# Mutating a minibinder against a Nocardia repeat protein

An isoleucine stands out on this target: a greasy side chain in a loop, just beyond a strand that ends in aspartate and asparagine. The target is a secreted Nocardia repeat protein with a Y-X4-D motif, or possibly one domain of it, and the binder is a 79-residue miniprotein. Every structure and outcome here is a computed prediction, untested at the bench.

Target sequence: MYRGTAPTGANDVQLGIADNIAVGQYVTAADHALYRFDADTAEPSASHCAADCATKWPPLIVRRDQAVYTAEIDPSLGGFVERADGACQVTIAGWPVYHLATDRRAGDLLGQGVGGVWHAVTPTGGEAGVN

Starting binder: SARSVRDFNVFIDARGENAYSVRLLWTERGERRQRAFTVTRAELREVRRQIRRLTARSRLRDPRALIRLLERLRRRRAR

The predicted pose of the binder on its target:
């Protein structure tokens, strides 16, 4: 993970931060919220969301020719985990991160609190809106 | 609140060494609204301080307080 802004026109991943009244700060990619899943692990990083779960909660995948950039998140917290199908998923503080397929617009947070086990991820890898 | 503001989010993105984009997105009366500002790093500290104050008082539901700050910062810089 690199500090800064992804080059214009490149197919790299840019992580951002948004602030929301209900949950505070959370991490975005392409202006859409990233979530963490309580059944996953951070040390070691492991995803337990596959098949139908991963259809509803698409993992944030990075290809070998892509880099991940951030201006506001500590790059040392960034990482990757290999999924069972070989795809490389972004992690924050070891936690695998996901979008929610039904978050259609910037600012949607439909995944917050789903099942009591899904939360938007904070810039430090915590659960947004949980104290 | 008398206003039906929902889904208020503030997106802050770096644009350069001393330039940040602050985008306010919300829904009001079923309509998506957006305002965008560019601020310096010092001004961003004021914006974040105001967000913390409004959040602590459960007053960040209404974008107007933050818009007023951002407009004031723009006017100050234009001098």
């Amino acid at each position: 993970m690199y500090r800064g802004t992804a080059p214009t026109g490149a197919n790299d991943v840019q992580l951002g931060i948004a602030d929301n009244i209900a949950v505070g700060q959370y991490v975005t990619a392409a202006d859409h919220a990233l979530y963490r899943f309580d059944a996953d692990t951070a040390e070691p990083s492991a995803s337990h969301c596959a098949a139908d779960c991963a259809t509803k909660w698409p993992p944030l995948i990075v290809r070998r020719d892509q880099a991940v950039y951030t201006a506001e998140i500590d790059p040392s917290l960034g990482g990757f985990v290999e999924r069972a199908d070989g795809a490389c998923q972004v992690t924050i503080a070891g936690w695998p991160v996901y979008h929610l397929a039904t978050d259609r617009r910037a600012g949607d947070l439909l995944g917050q609190g789903v099942g009591g086990v899904w939360h938007a991820v904070t810039p430090t890898g915590g659960e947004a809106g949980v104290n | 609140s008398a206003r039906s503001v929902r889904d208020f989010n503030v997106f802050i993105d770096a644009r350069g060494e001393n330039a940040y984009s602050v985008r306010l997105l919300w829904t009001e009366r079923g309509e998506r609204r957006q305002r965008a500002f560019t601020v310096t790093r010092a001004e961003l500290r004021e914006v974040r301080r105001q967000i913390r104050r409004l959040t602590a008082r459960s007053r960040l539901r209404d974008p107007r307080a933050l818009i007023r700050l951002l407009e004031r910062l723009r006017r100050r810089r234009a001098r």

That isoleucine is the target's I21, and the binder's L60 initially rests against it. The binder's first strand runs alongside the target's I17–N20 strand, with side chains reaching toward D31 and the R105–G107 loop. Each round mutates the current lead, the best design so far, beginning with this one.

## Round 1: N9H/R23H

The binder's N9, in its first strand, hydrogen-bonds to the target's N20, Y26 and G107 backbone. Its R23, in the second strand, forms a salt bridge with the target's D31. N9H/R23H in the binder weakens predicted binding, and no reliable complex emerges. Histidine is bulkier than asparagine, and shorter and less often charged than arginine, so either mutation could be responsible.

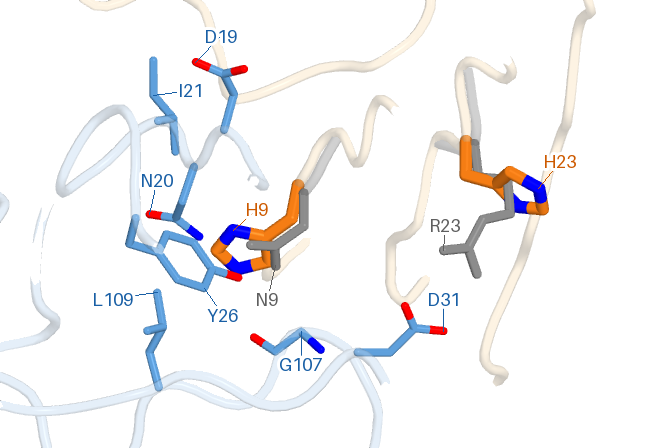
N9H/R23H laid onto the earlier pose near target N20, Y26, D31 and G107, with old side chains gray, new ones orange and target residues blue. The close-ups each come from a single predicted structure, whose polar contacts are dashed; the discussion ignores those that don't recur across predictions.

## Round 2: F8D/R48T

The binder's loop residue F8 grazes the target's D19, N20 and I21, while R48, on the first helix, brushes target Q25 and E72. The F8D/R48T variant is predicted to lose affinity. Its placement becomes uncertain, perhaps because adding an acid and removing a base both work against an acidic surface.

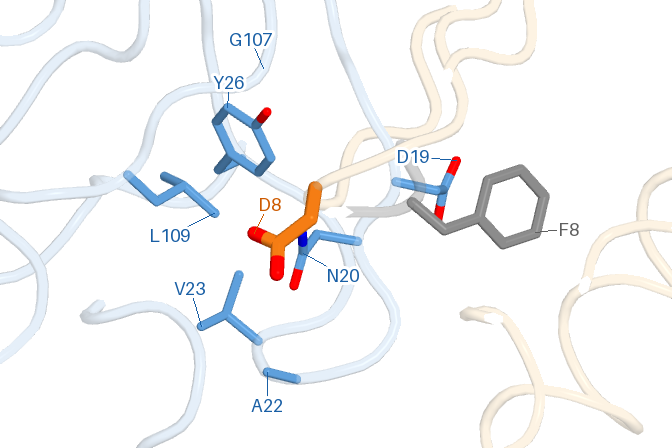
F8D laid onto the earlier pose near target D19, N20 and Y26.

## Round 3: F11Y/R23H

The binder's F11, in the first strand, lies against the target's A18, D31, A106 and G107, and R23 pairs with D31. Taken together, F11Y/R23H appears to disfavor binding in the model, which finds no convincing pose. The added hydroxyl may be hard to accommodate, but the loss of arginine could equally explain the result.

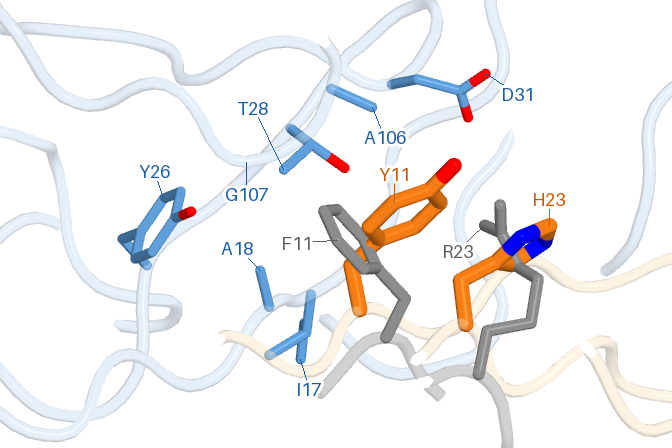
F11Y/R23H with target A18, D31, A106 and G107.

## Round 4: F11K/I51Y

The same binder phenylalanine now changes along with I51, a first-helix residue that just reaches the target's D19. Here's what F11K/I51Y does to this binder: it lowers predicted affinity. The docking is unresolved. Lysine is probably a poor replacement for a flat ring over alanine and glycine, though the larger residue at 51 may contribute.

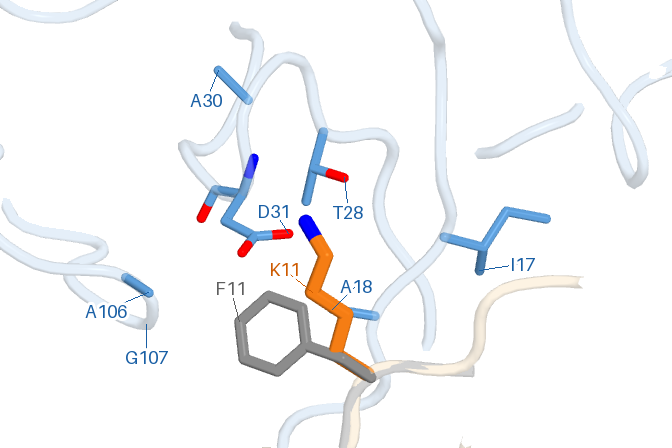
F11K laid onto the earlier pose near target A18, D31, A106 and G107.

## Round 5: A14T

The binder's A14, farther along the first strand, lightly touches the target's T5 and A71. According to the prediction, the A14T variant binds about as well as the current lead. The threonine hydrogen-bonds to T5 and nestles against T5 and A71, and binder R41 gains a salt bridge with target E72. These extra contacts bring no clear benefit, so the mutation is not kept.

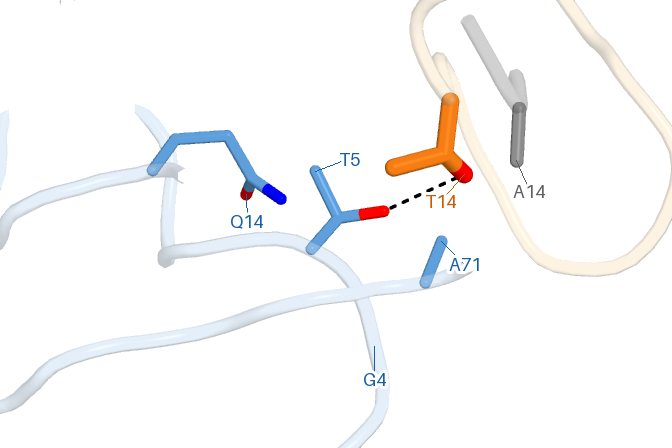
A14T with target T5 and A71.

## Round 6: D7Q/N9Y

The binder's D7 sits in a loop without lasting target contact, whereas N9 bonds to the target's N20, Y26 and G107. D7Q/N9Y weakens modelled binding and leaves no dependable pose. A tyrosine ring seems unlikely to reproduce the compact amide's bonding pattern, although the glutamine's effect cannot be separated out.

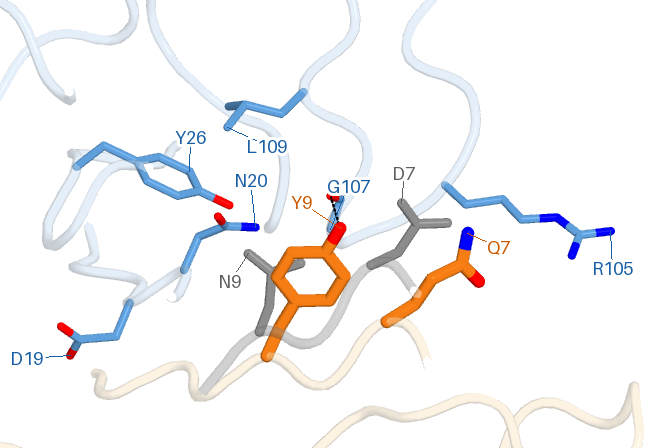
D7Q/N9Y with target N20, Y26 and G107.

## Round 7: V10K

The binder's V10 pairs backbone to backbone with the target's D19. The V10K variant is expected to lose affinity, and the model cannot place it with assurance. Lysine beside aspartate might sound attractive, but this contact belongs to the main chain. Valine, being β-branched, may hold the strand in shape better.

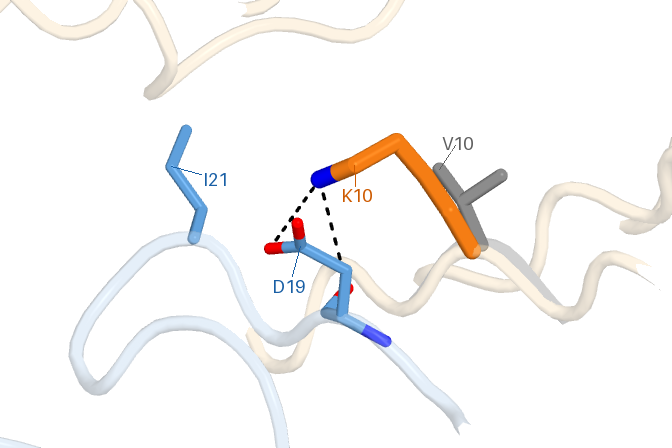
V10K with target D19 and I21.

## Round 8: I12K/R61I

The binder's I12 continues the backbone pairing, with the target's I17, and its loop residue R61 skims target I21. As a pair, I12K/R61I appears to disfavor binding in the prediction. No trustworthy complex forms. Again a β-branched strand residue gives way to lysine, which may loosen the pairing, but R61I could share the blame.

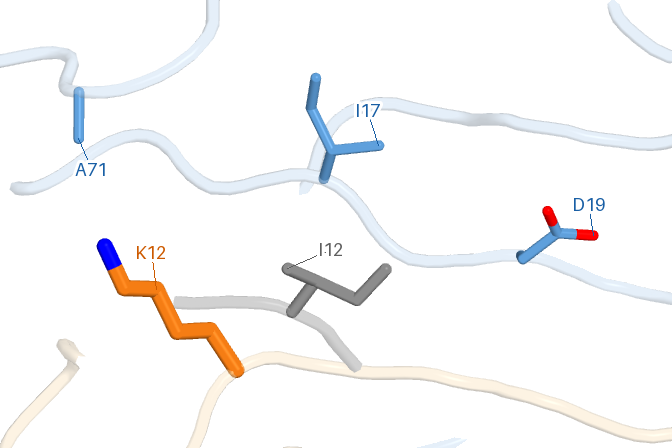
I12K with target I17, D19 and A71.

## Round 9: F8K/N9Q

The binder's F8 has only glancing contact with the target's D19–I21 stretch, while N9 is bonded among N20, Y26 and G107. Here's what F8K/N9Q does: it lowers computed affinity, with no settled pose. Glutamine keeps the amide but may carry it too far for those partners. Losing the neighboring ring could matter too.

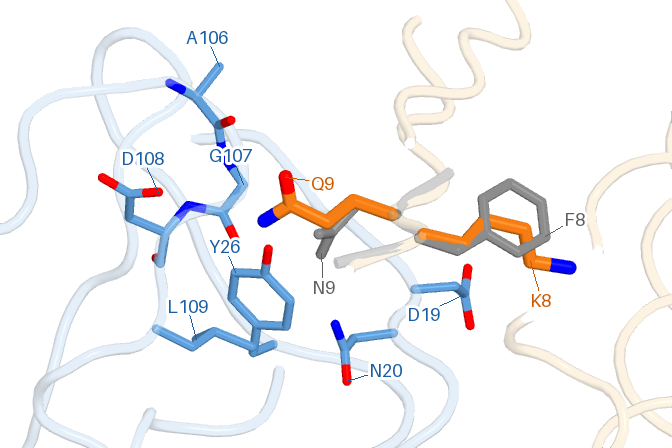
F8K/N9Q laid onto the earlier pose near target D19, N20, Y26 and G107.

## Round 10: I12T/Q34E

The binder's I12 shares backbone hydrogen bonding with the target's I17, and Q34, in the third strand, has no persistent target contact. According to the prediction, the I12T/Q34E variant binds far better than the current lead, and it takes over.

T12 keeps the backbone pairing, E34 stays clear of the target, and binder L60 leaves target I21. These contacts do not explain so large a gain. Threonine preserves β-branching in a smaller, more polar side chain, which may suit this spot, but this round cannot apportion credit.

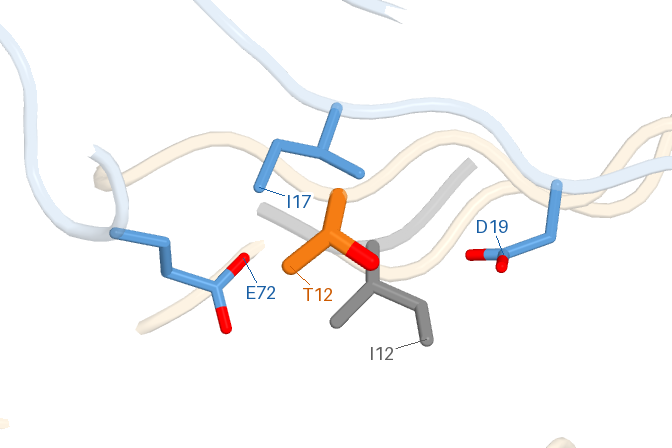
I12T with target I17, D19 and E72.

## Round 11: N9F/T12I

In the current lead, the binder's N9 hydrogen-bonds to the target's N20 and Y26, and T12 pairs with I17. N9F/T12I greatly weakens predicted binding, and the binder's position becomes unclear. Phenylalanine cannot make the amide's hydrogen bonds, a plausible cost on top of any from restoring isoleucine.

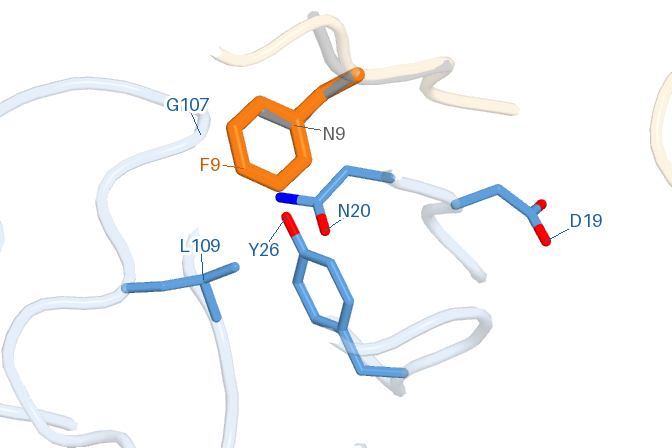
N9F laid onto the earlier pose near target N20, Y26 and G107.

## Round 12: F11V/L44G

The binder's F11 now covers the target's A18, T28, D31, A106 and G107, while L44, on the first helix, just reaches target E72. The F11V/L44G variant is predicted to lose a great deal of affinity.

V11 touches only A18 and D31, and G44 has no regular contact. Binder N9 loses its bond to N20, and binder R32 leaves target R105. New hydrogen bonds from binder F8, N9 and Y20 do not compensate. Valine is probably too small to span the patch, and glycine may also destabilize the helix.

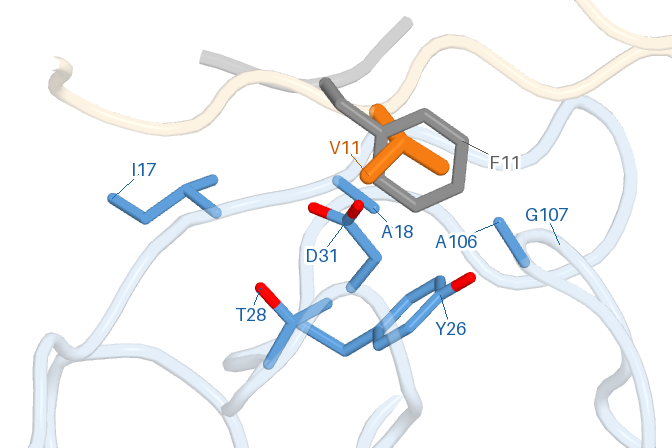
F11V with target A18, T28, D31, A106 and G107.

## Round 13: Y20T/R48W

The binder's Y20, in the second strand, leans on the target's A71, and R48 now forms salt bridges with target D19 and E72. Taken together, Y20T/R48W appears to strongly disfavor binding in the model. No credible pose remains. Tryptophan cannot pair with those acids and threonine offers less packing surface, so both are suspects.

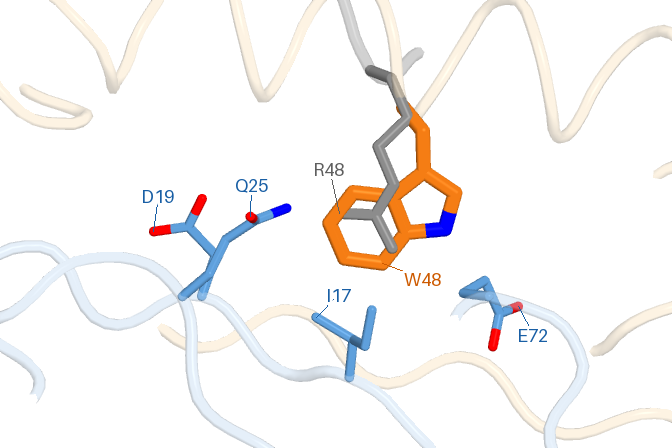
R48W with target D19, Q25 and E72.

## Round 14: T12I

Here the binder's T12, backbone partner of the target's I17, reverts alone while E34 stays. Here's what T12I does to this binder: it lowers predicted affinity.

The isoleucine only grazes I17, and binder F11 loses target T28, although binder F8 gains contact with I21 and N9 with the G107 backbone. The bulkier side chain may keep this end of the strand from seating closely. Threonine thus earns at least part of the credit for round 10. Since this variant still docks, N9F also looks harmful in round 11.

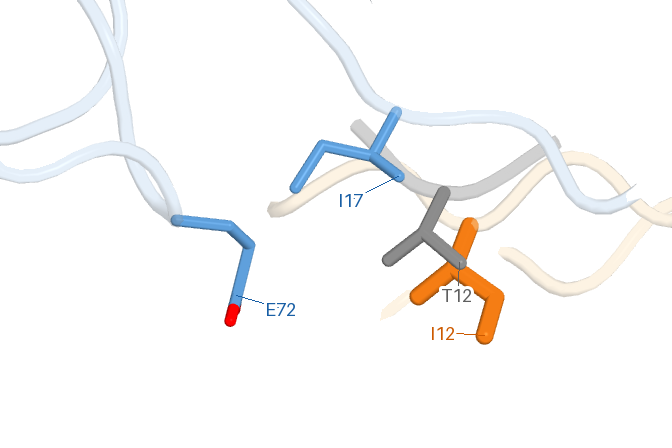
T12I with target I17 and E72.

## Round 15: D7N

The binder's D7 still has no stable partner on the target. According to the prediction, the D7N variant binds better than the current lead, and it is carried forward.

N7 hydrogen-bonds to the target's N20 and G107 backbone. Binder F8 gains backbone pairing with I21 and N9 bonds to the G107 backbone, while R48 lets go of D19. Asparagine has much the same shape as aspartate but can donate hydrogen bonds, which probably explains the gain. Shedding a negative charge near target D108 may also help.

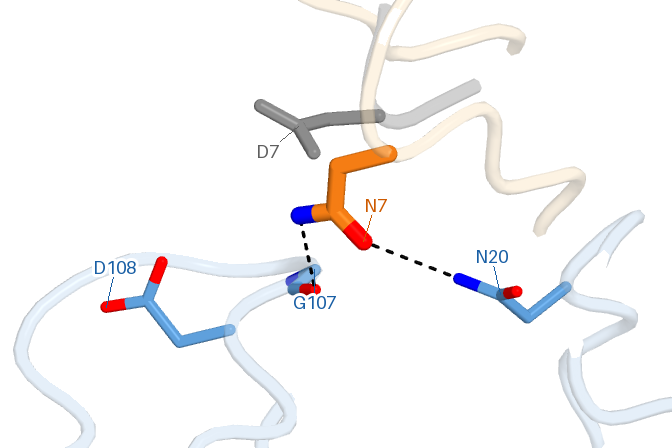
D7N with target N20, G107 and D108.

## Round 16: N7Y

The binder's new N7 links the target's N20 and G107 backbone. N7Y sharply weakens modelled binding. The tyrosine lies against G107 without those hydrogen bonds, and the binder shifts: its N9 loses G107 and its L25 loses A106, though R48 regains D19. The ring is probably too large for a spot that suits a short amide.

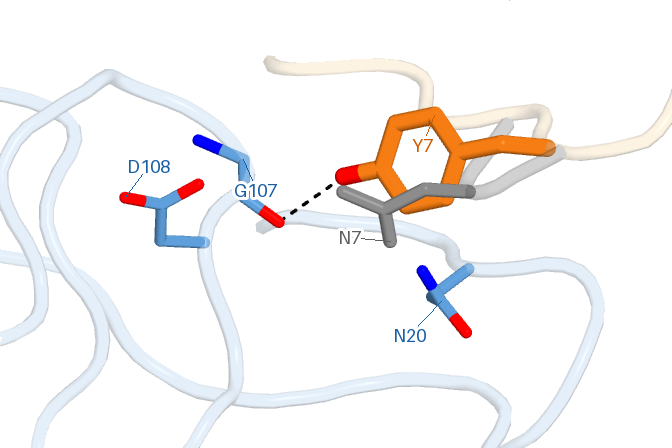
N7Y with target N20, G107 and D108.

## Round 17: F8L/R48N

The binder's F8 now meets the target's I21 through both packing and backbone hydrogen bonding, and R48 pairs with target E72. The F8L/R48N variant is expected to lose affinity. L8 preserves both kinds of contact, whereas N48 no longer engages the target. The lost salt bridge is the likelier cause, though leucine may also pack less well.

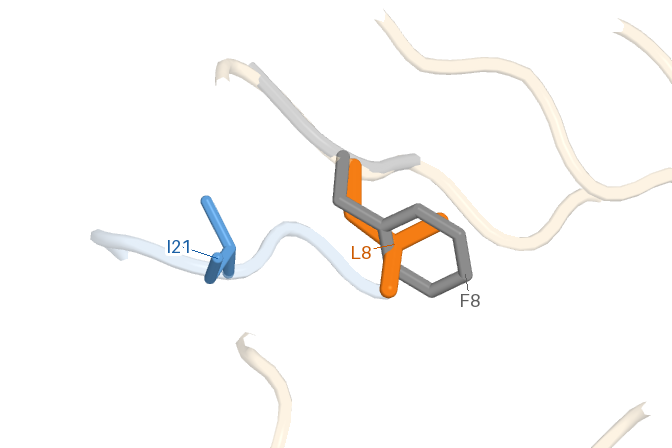
F8L with target I21.

## Round 18: F11A

The binder's F11 spans the target's A18, D31, A106 and G107. Taken on its own, F11A appears to strongly disfavor binding in the prediction, and no well-defined complex survives. A methyl group presumably leaves the patch uncovered. This isolates the ring's importance and fits the earlier result with valine.

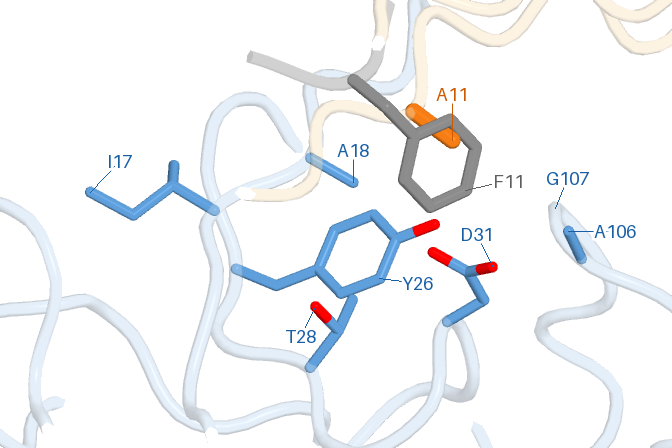
F11A with target A18, D31, A106 and G107.

## Round 19: T55L/R61A

The binder's T55, on the first helix, and R61, in the following loop, both now rest against the target's I21. Here's what T55L/R61A does to this binder: it raises predicted affinity, and the variant becomes the current lead.

L55 touches I21 and extends to target G24, while A61 drops out of contact. Leucine is a natural partner for isoleucine and favors helix more than threonine does, but removing the arginine could contribute as well.

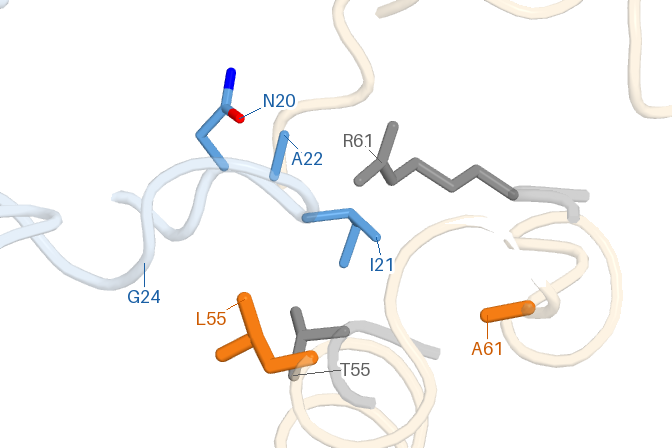
T55L/R61A with target N20, I21, A22 and G24.

## What this target wants

The best design carries D7N/I12T/Q34E/T55L/R61A. It is predicted to bind far better than the starting binder, and its interface is modelled with confidence.

Final binder: SARSVRNFNVFTDARGENAYSVRLLWTERGERRERAFTVTRAELREVRRQIRRLLARSRLADPRALIRLLERLRRRRAR

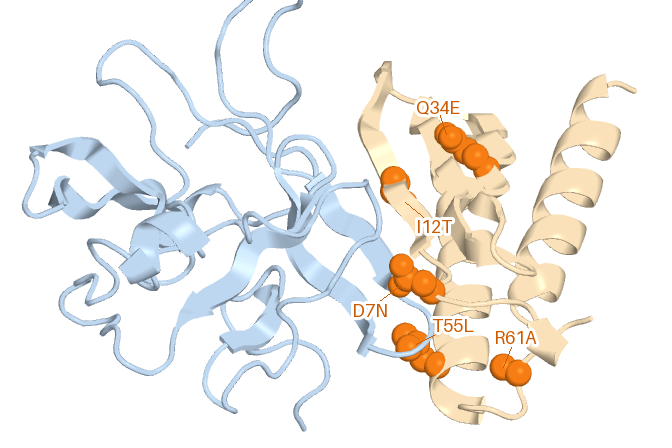
The final complex, with the target pale blue, the binder pale orange and side chains that differ from the start as orange spheres.

The predictions favor a binder whose backbone, at F8, V10 and T12, pairs with the target's I21, D19 and I17. Valine is preferred over lysine at binder position 10, and threonine over isoleucine at 12. Short amides suit positions 7 and 9, bonding to the target's N20 and G107, with N9 also reaching Y26. Every replacement of N9 fares worse, though always alongside another mutation. Position 11 favors phenylalanine, spread across the target's A18, D31, A106 and G107.

Around that strand, the models favor hydrophobic cover for the target's I21, supplied by binder F8, L54, L55 and P63. Binder arginines 23 and 48 complement the target's D31 and E72, although neither is tested alone.

The predictions argue against shrinking F11, placing rings at 7 or 9, putting lysine in the pairing strand, or stripping the arginines that face acids. They also give no reason to chase contacts for their own sake, since those added by A14T leave expected affinity essentially unchanged.